A glutamate on a helix marked one end of the binding site on YceD, the large ribosomal RNA subunit accumulation protein from Sutterellaceae. Beyond it ran an accessible strand, flanked by a hydrophobic patch. The binder was a nanobody of 119 residues. All structures and binding effects described here came from computation, and none was measured.

Target sequence: MSAVQIDVFRLSKERGTASGKFTAAELPLLAGHDGQFTEGQVEWSATGTEGRKHLAGAILRIEGKLIGSCCRCGDPLTVDVHLKTSFLFTKTESEADSMPISEDGEDEVVVGSSHFDVANWVQEELLLKLPLYPAHDVCKAPELPTDEEEELEDARPNPFAVLSSLKKH

Starting nanobody: QVQLVESGGGLVQAGGTLKLSCAASGSISLFDLMAWYRQAPGKQRELVASITSADDIEYADSVKGRFTISKDNAENTLYLRMNSLKPEDTAVYYCKAVRIRRGVVYEYWGQGTQVTVSS

Modelled complex:
């Protein structure tokens, strides 16, 4: 399967909009996020802009739903994605490294390409902008044995609670 | 490079005829679909007519029998012939071109041309 690629310089000049979809499986770096997003999908669109400072530009929009694990309870968690980021594209890394941070703070500066990897672009933006420790607003605490819970639940050991064992030693 | 420039709009009396043109800066044979859209004040942009690279044509119900979409690959121009115009046809008319390439949908819009139909 060929990588999804676009020419961001042409897109900027033509003021076109490129769009497509990715499943979470097509964005494998998301599994390494603390939310462990392995299911769901996002739609992406990139609209070419005039840019500035003689640099090509585009606005990246990412919309969708990602399904991972709640950092508090471990149960499935759905995160809604609604991102909009303005980008400027340089032709070389030394240009990008020498660019000042945008004076108004609105633009991200990256090295562009005529074969710009869209999956990598979307993944990096998601990893930067998703909640660092996603969790339900209200969820159950992990079940751990306690002396104060003398009812039937205390008679049910969890032989696979490796994390609780590691915390104690 | 893709630029789309609409022309042929203007003021016309009800019952009149206009022909809109959308000149492309490149070959229109590369597009999988071209279309006309319109946007009246205070309304959402709506599809008027579309034509595919296979010459499949669709019209909005409100314009069927009155409007005709066509293209000329040699002139790289999309057309909309509008007959029996009504005040309800008053809008900015936009040209759209779509190219699908390697799993990516590319969309291009023109700047629009105003059509005003007086009663």
């Amino acid at each position: 399967m060929s990588a999804v690629q676009i020419d961001v310089f042409r897109l900027s000049k033509e003021r076109g909009t490129a769009s497509g979809k990715f499943t979470a499986a097509e964005l494998p770096l998301l599994a390494g996020h603390d939310g462990q997003f392995t299911e769901g999908q996002v739609e992406w669109s990139a609209t070419g802009t005039e840019g500035r400072k003689h640099l090509a530009g585009a606005i990246l929009r990412i919309e969708g739903k990602l399904i991972g694990s709640c950092c508090r309870c471990g149960d499935p968690l759905t995160v809604d994605v609604h991102l909009k980021t303005s980008f400027l594209f340089t032709k070389t890394e030394s240009e990008a490294d020498s660019m000042p941070i945008s004076e108004d703070g609105e633009d991200e500066v990256v090295v562009g390409s005529s074969h710009f990897d869209v999956a990598n672009w979307v993944q990096e933006e998601l990893l930067l902008k998703l909640p660092l420790y996603p969790a339900h607003d209200v969820c159950k605490a992990p079940e751990l044995p306690t002396d104060e819970e003398e009812e039937l639940e205390d008679a049910r050991p969890n032989p696979f609670a490796v994390l609780s064992s590691l915390k104690k030693h | 490079q893709v630029q789309l420039v609409e022309s042929g709009g203007g003021l016309v009396q009800a019952g009149g005829t206009l022909k809109l043109s959308c000149a492309a800066s490149g070959s229109i044979s590369l597009f999988d679909l071209m279309a006309w859209y319109r946007q009246a004040p205070g309304k959402q942009r709506e599809l008027v007519a579309s034509i595919t690279s296979a010459d499949d044509i669709e019209y909005a119900d409100s314009v069927k029998g009155r409007f005709t979409i066509s293209k000329d690959n040699a002139e790289n121009t999309l057309y909309l012939r509008m007959n029996s115009l009504k005040p309800e046809d008053t809008a900015v008319y936009y040209c759209k071109a779509v190219r699908i390439r390697r799993g990516v949908v590319y969309e291009y819009w023109g700047q629009g041309t105003q059509v005003t139909v007086s009663s």

Residues were numbered sequentially along each chain, without an antibody scheme. At the start, the binder's CDR3 loop lay along the target strand, with V105 and E107 making backbone hydrogen bonds to target S19 and T17, respectively. Binder V104 and Y106 rested against target I6 and A18, and V104 also reached target W44. The glutamate, target E14, took a hydrogen bond from binder Y108 and touched binder Q1 and V2.

Trial 1 made two replacements on the binder, G to R at position 103 and V to T at position 105, and predicted binding fell far below that of the start. The glycine had only grazed target S19. The variant could not be placed reliably, so no contacts explained the loss, and the starting design was kept.

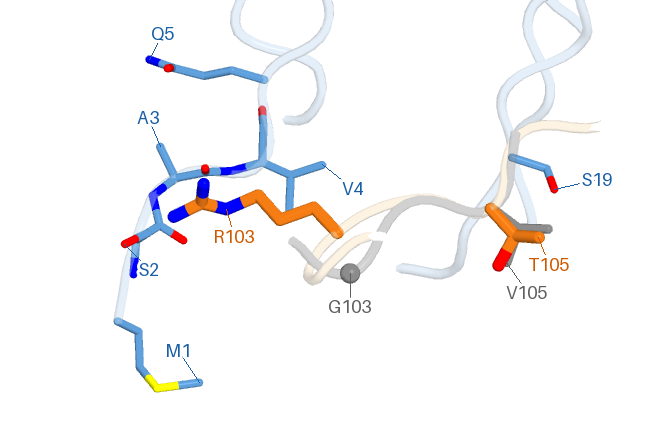
G to R at position 103 and V to T at position 105, overlaid on the earlier pose near target V4, Q5 and S19, with old side chains gray, new ones orange and target residues blue. These views use one predicted model apiece and draw its polar contacts as dashes; some don't hold up in repeat predictions, and the text doesn't count them.

In trial 2, under R to S at position 102, G to R at position 103 and V to T at position 105, predicted affinity rose sharply. Binder R103 lay against target V4, hydrogen-bonded to the backbone of target K21 and formed a salt bridge with target E26, using both its long aliphatic stem and its charged tip. Binder T105 kept the backbone bond to target S19, while binder V2 lost contact with target E14.

Only the serine distinguished this variant from trial 1, although neither residue at 102 made steady contact. Possibly a run of arginines from 101 to 103 had distorted the loop through charge repulsion, which serine relieved. All three replacements were carried forward.

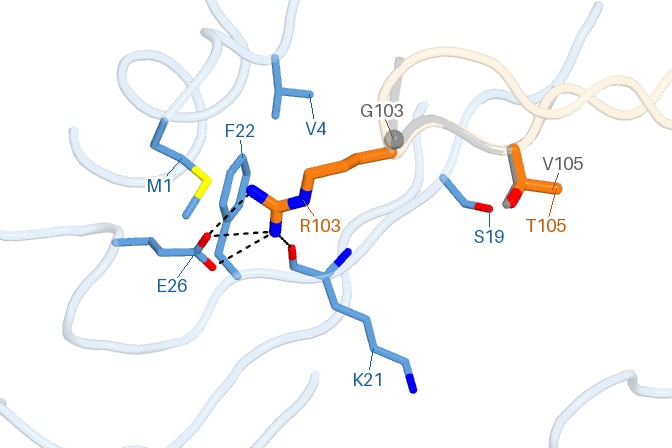
G to R at position 103 and V to T at position 105, with target V4, S19, K21 and E26.

Trial 3 combined L to W at position 33, R to N at position 103 and E to D at position 107, and strongly destabilized the modelled complex relative to the best design so far. Binder W33 made no lasting contact, and D107 retained the backbone bond to target T17. The likeliest cause was the short, neutral N103, which merely brushed target S19 and G20 and gave up the arginine's contacts.

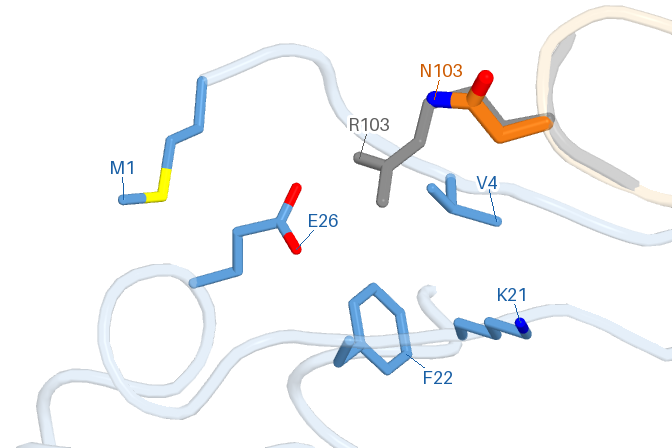
R to N at position 103, with target V4, K21 and E26.

With S to Y at position 102 and E to Y at position 107 in trial 4, computed binding dropped steeply. No dependable pose emerged. Binder S102 had made no steady contact and E107 had bonded through its backbone, so the old contacts offered little explanation, though bulky rings may have altered the loop's shape.

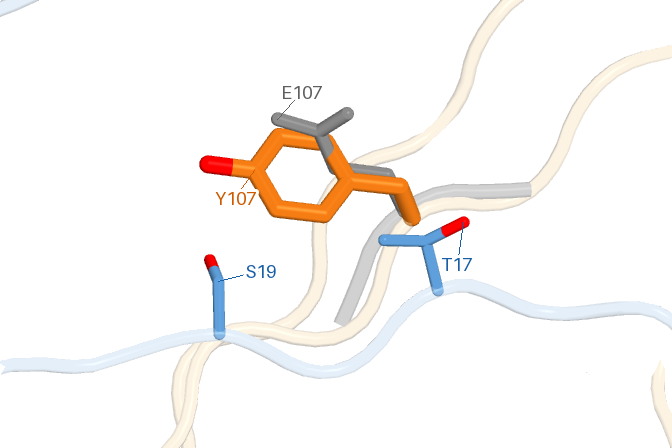
E to Y at position 107, overlaid on the earlier pose beside target T17 and S19.

Under E to Y at position 58 and Y to A at position 106, in trial 5, expected affinity went far down. The variant's placement was uncertain. Binder E58 had not engaged the target, whereas Y106 had covered target I6 and A18, and alanine's methyl group was probably too small to stand in for the ring.

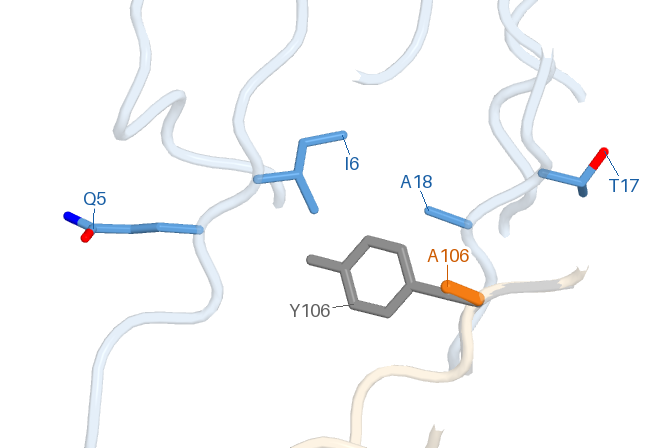
Y to A at position 106, overlaid on the earlier pose near target I6 and A18.

Trial 6, Y to N at position 106 with Y to W at position 108, was predicted to destabilize the complex greatly. Asparagine offered a small polar amide where tyrosine had met nonpolar target side chains, a plausible mismatch. Without a trustworthy structure, however, neither replacement's new contacts could be assessed.

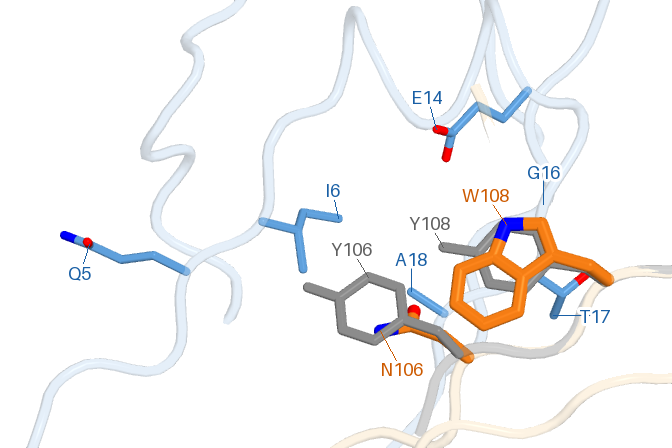
Y to N at position 106 and Y to W at position 108, overlaid on the earlier pose near target I6, E14, G16 and A18.

Trial 7 introduced T to I at position 105 and Y to D at position 106, and predicted binding was much weaker. The binder found no well-defined position. In the old arrangement, aspartate would have brought a charge against target I6 and A18, shedding water with no partner to compensate, which may have accounted for the loss.

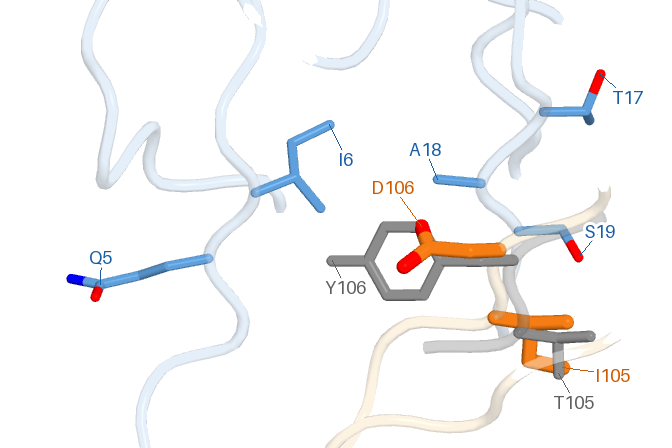
T to I at position 105 and Y to D at position 106, overlaid on the earlier pose near target I6, A18 and S19.

In trial 8, under T to I at position 105 and Y to Q at position 106, computed affinity fell heavily. Again the pose was unresolved. Because neutral glutamine also fared badly, charge alone seemed unlikely to explain trial 7. Both variants lacked the ring, but both also carried the isoleucine.

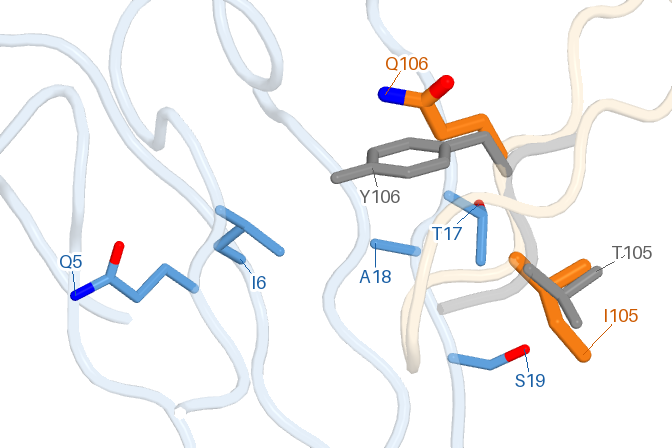
T to I at position 105 and Y to Q at position 106, overlaid on the earlier pose near target I6, A18 and S19.

Trial 9 joined T to S at position 105, Y to F at position 106 and E to Y at position 107, and left the modelled complex far less stable. No reliable contacts could be read. Phenylalanine preserved the ring that had met target I6 and A18, but the result did not establish a need for the hydroxyl, since tyrosine at 107 had also accompanied the loss in trial 4.

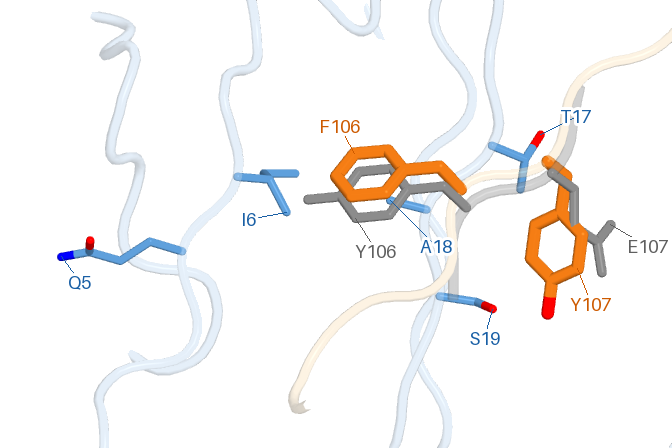
Y to F at position 106 and E to Y at position 107, overlaid on the earlier pose near target I6, T17 and A18.

After R to F at position 103 and E to Y at position 107, in trial 10, predicted binding was far down. The variant had no convincing placement. Phenylalanine could supply neither the salt bridge to target E26 nor a side-chain hydrogen bond to the backbone of target K21, a likely cost, though the tyrosine again clouded the comparison.

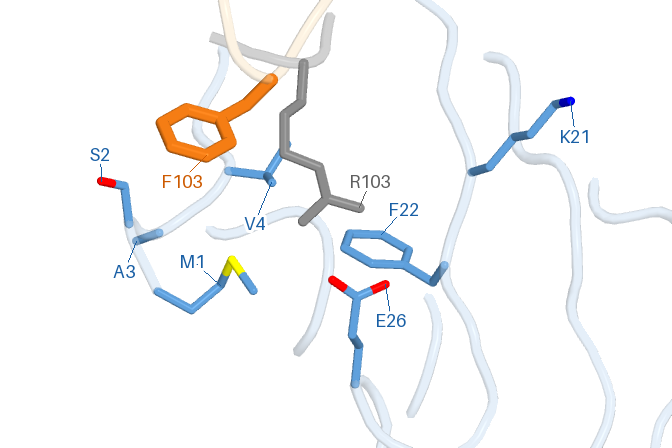
R to F at position 103, overlaid on the earlier pose near target V4, K21 and E26.

Under trial 11's K to R at position 96, V to F at position 104 and Y to L at position 106, expected affinity declined sharply. The binding geometry remained in doubt. Binder K96 had made no steady contact, but V104 had fitted against target I6, A18 and W44. Phenylalanine may have crowded that space, while leucine may have covered the patch less well than tyrosine. The trial 2 design remained the best so far.

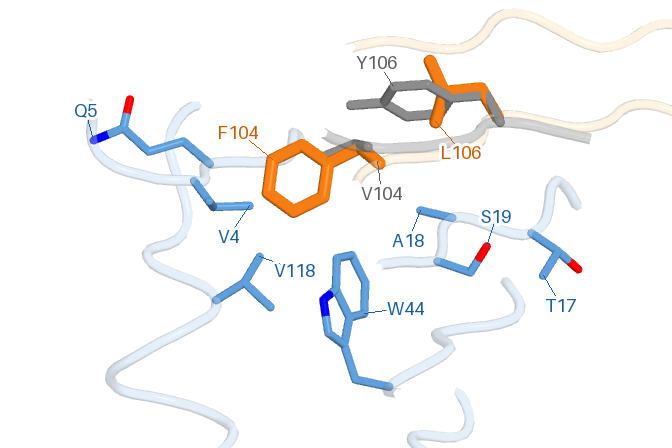
V to F at position 104 and Y to L at position 106, overlaid on the earlier pose near target V4, A18 and W44.

Trial 12, L to R at position 30 with Y to W at position 108, stabilized the predicted complex. Like the tyrosine, binder W108 hydrogen-bonded to target E14 and lay on target G16, where the absence of a side chain could suit a broad, flat ring. Packing against E14 by binder position 108 and Q1 was lost. Binder R30, unlike the leucine, approached target R10, an apparently unfavorable pairing of like charges. Tryptophan thus seemed the likelier contributor, although it was not tested alone. Both replacements were carried forward.

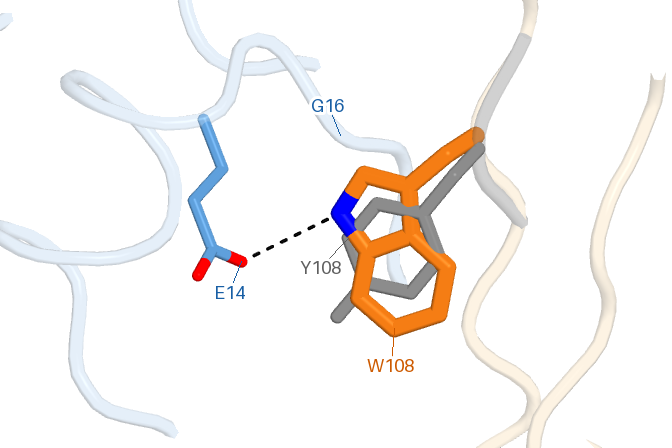
Y to W at position 108, with target E14 and G16.

Trial 13 put Y to I at position 106 and W to Y at position 108 on the binder, and computed binding fell far below the best design so far. Binder I106 touched target A18 but no longer I6, while Y108 kept the hydrogen bond to target E14. Elsewhere, binder Q1 met target R15, and binder R99 came near the similarly charged target R10. The reduced packing suggested that position 106 needed reach as well as hydrophobicity.

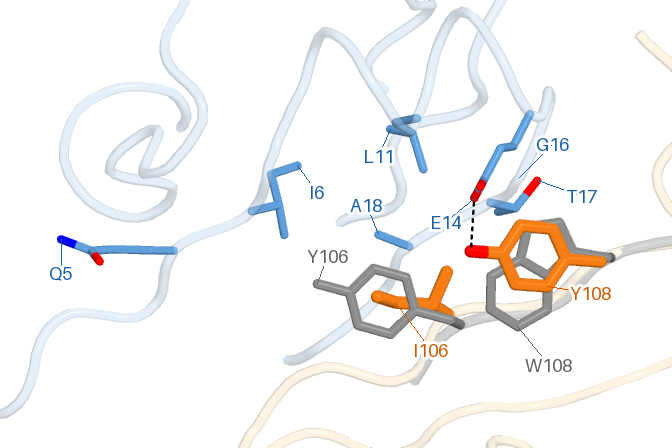
Y to I at position 106 and W to Y at position 108, with target I6, L11, E14, G16 and A18.

In trial 14, under R to Y at position 103 and Y to N at position 106, predicted affinity went down steeply. No credible pose was obtained. The pair removed both the charge that had met target E26 and the ring that had covered target I6 and A18, and either loss could have mattered.

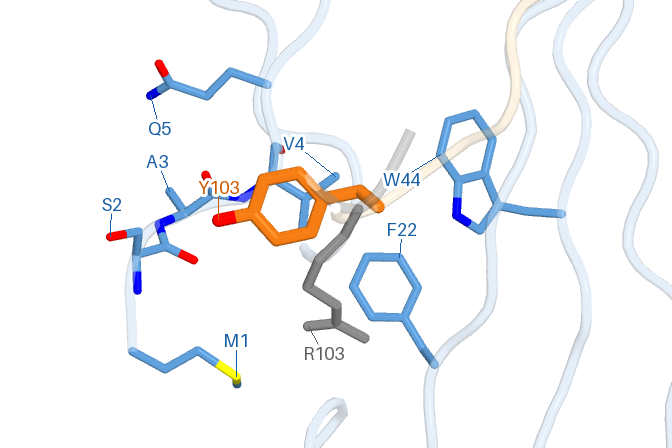
R to Y at position 103, overlaid on the earlier pose near target V4, F22 and W44.

Trial 15 paired T to V at position 105 with W to Y at position 108, and destabilized the modelled complex. The hydrogen bonds to target S19 and E14 survived, and binder Y108 and Q3 even added packing against E14. The contacts therefore did not explain the decline, which pointed only to some advantage in threonine, tryptophan or both.

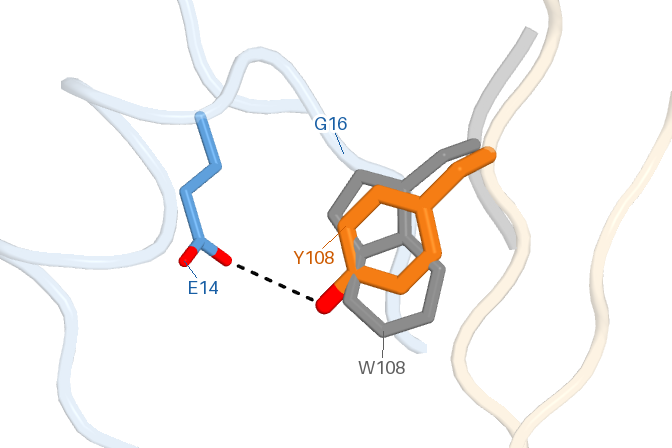
W to Y at position 108, with target E14 and G16.

With D to G at position 55 and R to L at position 101 in trial 16, predicted binding went up. Neither position touched the target steadily, before or after, but binder Y106 now also reached target L11. The effect was presumably indirect, perhaps a shift in CDR3 once another arginine had gone, or added flexibility in CDR2 from the glycine. Both replacements were carried forward.

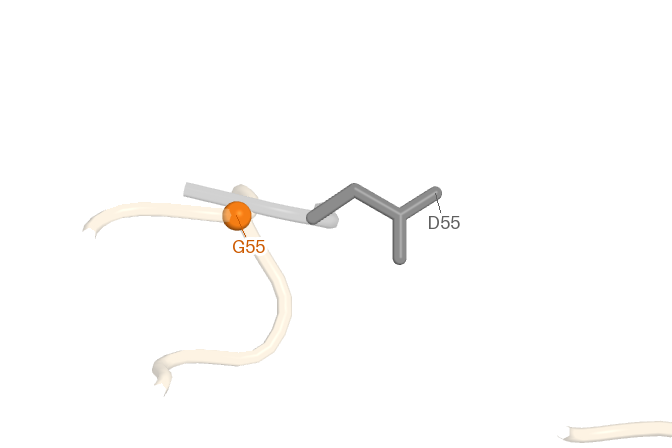
D to G at position 55, with no target residue near enough to be drawn.

Under T to S at position 105 and W to F at position 108, in trial 17, computed affinity decreased. Serine maintained the backbone bond to target S19. Phenylalanine rested on target E14 and G16 but had no donor for the carboxylate, and a backbone hydrogen bond from binder V2 to E14 also disappeared. These lost bonds offered the simplest explanation, although serine may have contributed.

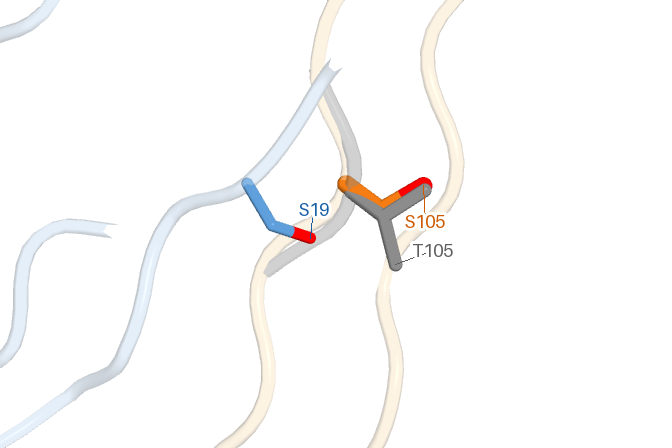
T to S at position 105, with target S19.

Trial 18, T to I at position 105 with W to Y at position 108, strongly destabilized the predicted complex. The hydrogen bonds to target S19 and E14 persisted, but binder Y106 lost its contact with target L11. The drop was larger than with valine and tyrosine in trial 15, hinting that the bulkier isoleucine fitted poorly, though the two trials began from different designs.

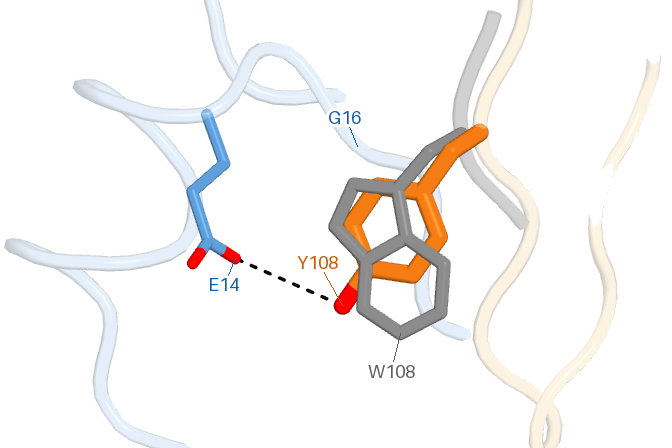
W to Y at position 108, beside target E14 and G16.

The best design overall was that of trial 16, with a confidently modelled interface and predicted binding far better than at the start. It carried L to R at position 30, D to G at position 55, R to L at position 101, R to S at position 102, G to R at position 103, V to T at position 105 and Y to W at position 108.

Final nanobody: QVQLVESGGGLVQAGGTLKLSCAASGSISRFDLMAWYRQAPGKQRELVASITSAGDIEYADSVKGRFTISKDNAENTLYLRMNSLKPEDTAVYYCKAVRILSRVTYEWWGQGTQVTVSS

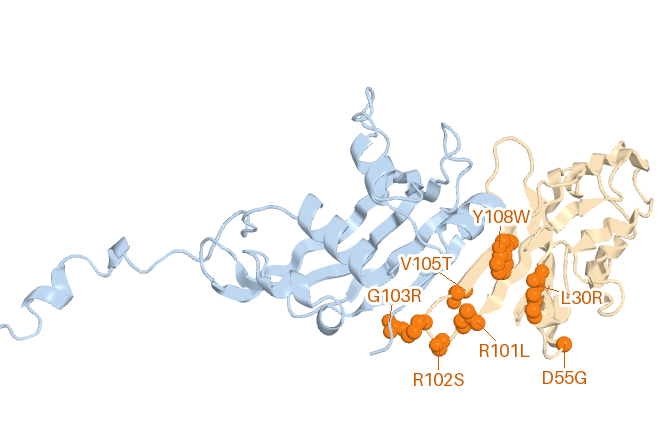
The whole final complex, with the target pale blue, the binder pale orange and side chains that differ from the start as orange spheres.

For this target, the predictions favored an interface carried by binder positions 103 to 108, paired with the target strand through the backbones of 105 and 107. Threonine and glutamate held those two positions in the best designs. The favored side chains around them were a long, positive arginine at 103 to reach target E26, a compact valine at 104 beside target W44, and tyrosine at 106 across target I6, L11 and A18. At 108 they favored an aromatic hydrogen-bond donor for target E14, most likely tryptophan.

The clearest thing to avoid was arginine at 102 between those at 101 and 103, where serine fared far better despite making no steady contact. Every variant that replaced binder R103, V104 or Y106, or introduced isoleucine at 105 or tyrosine at 107, was also predicted to bind much more weakly, although each of those replacements came in company with others.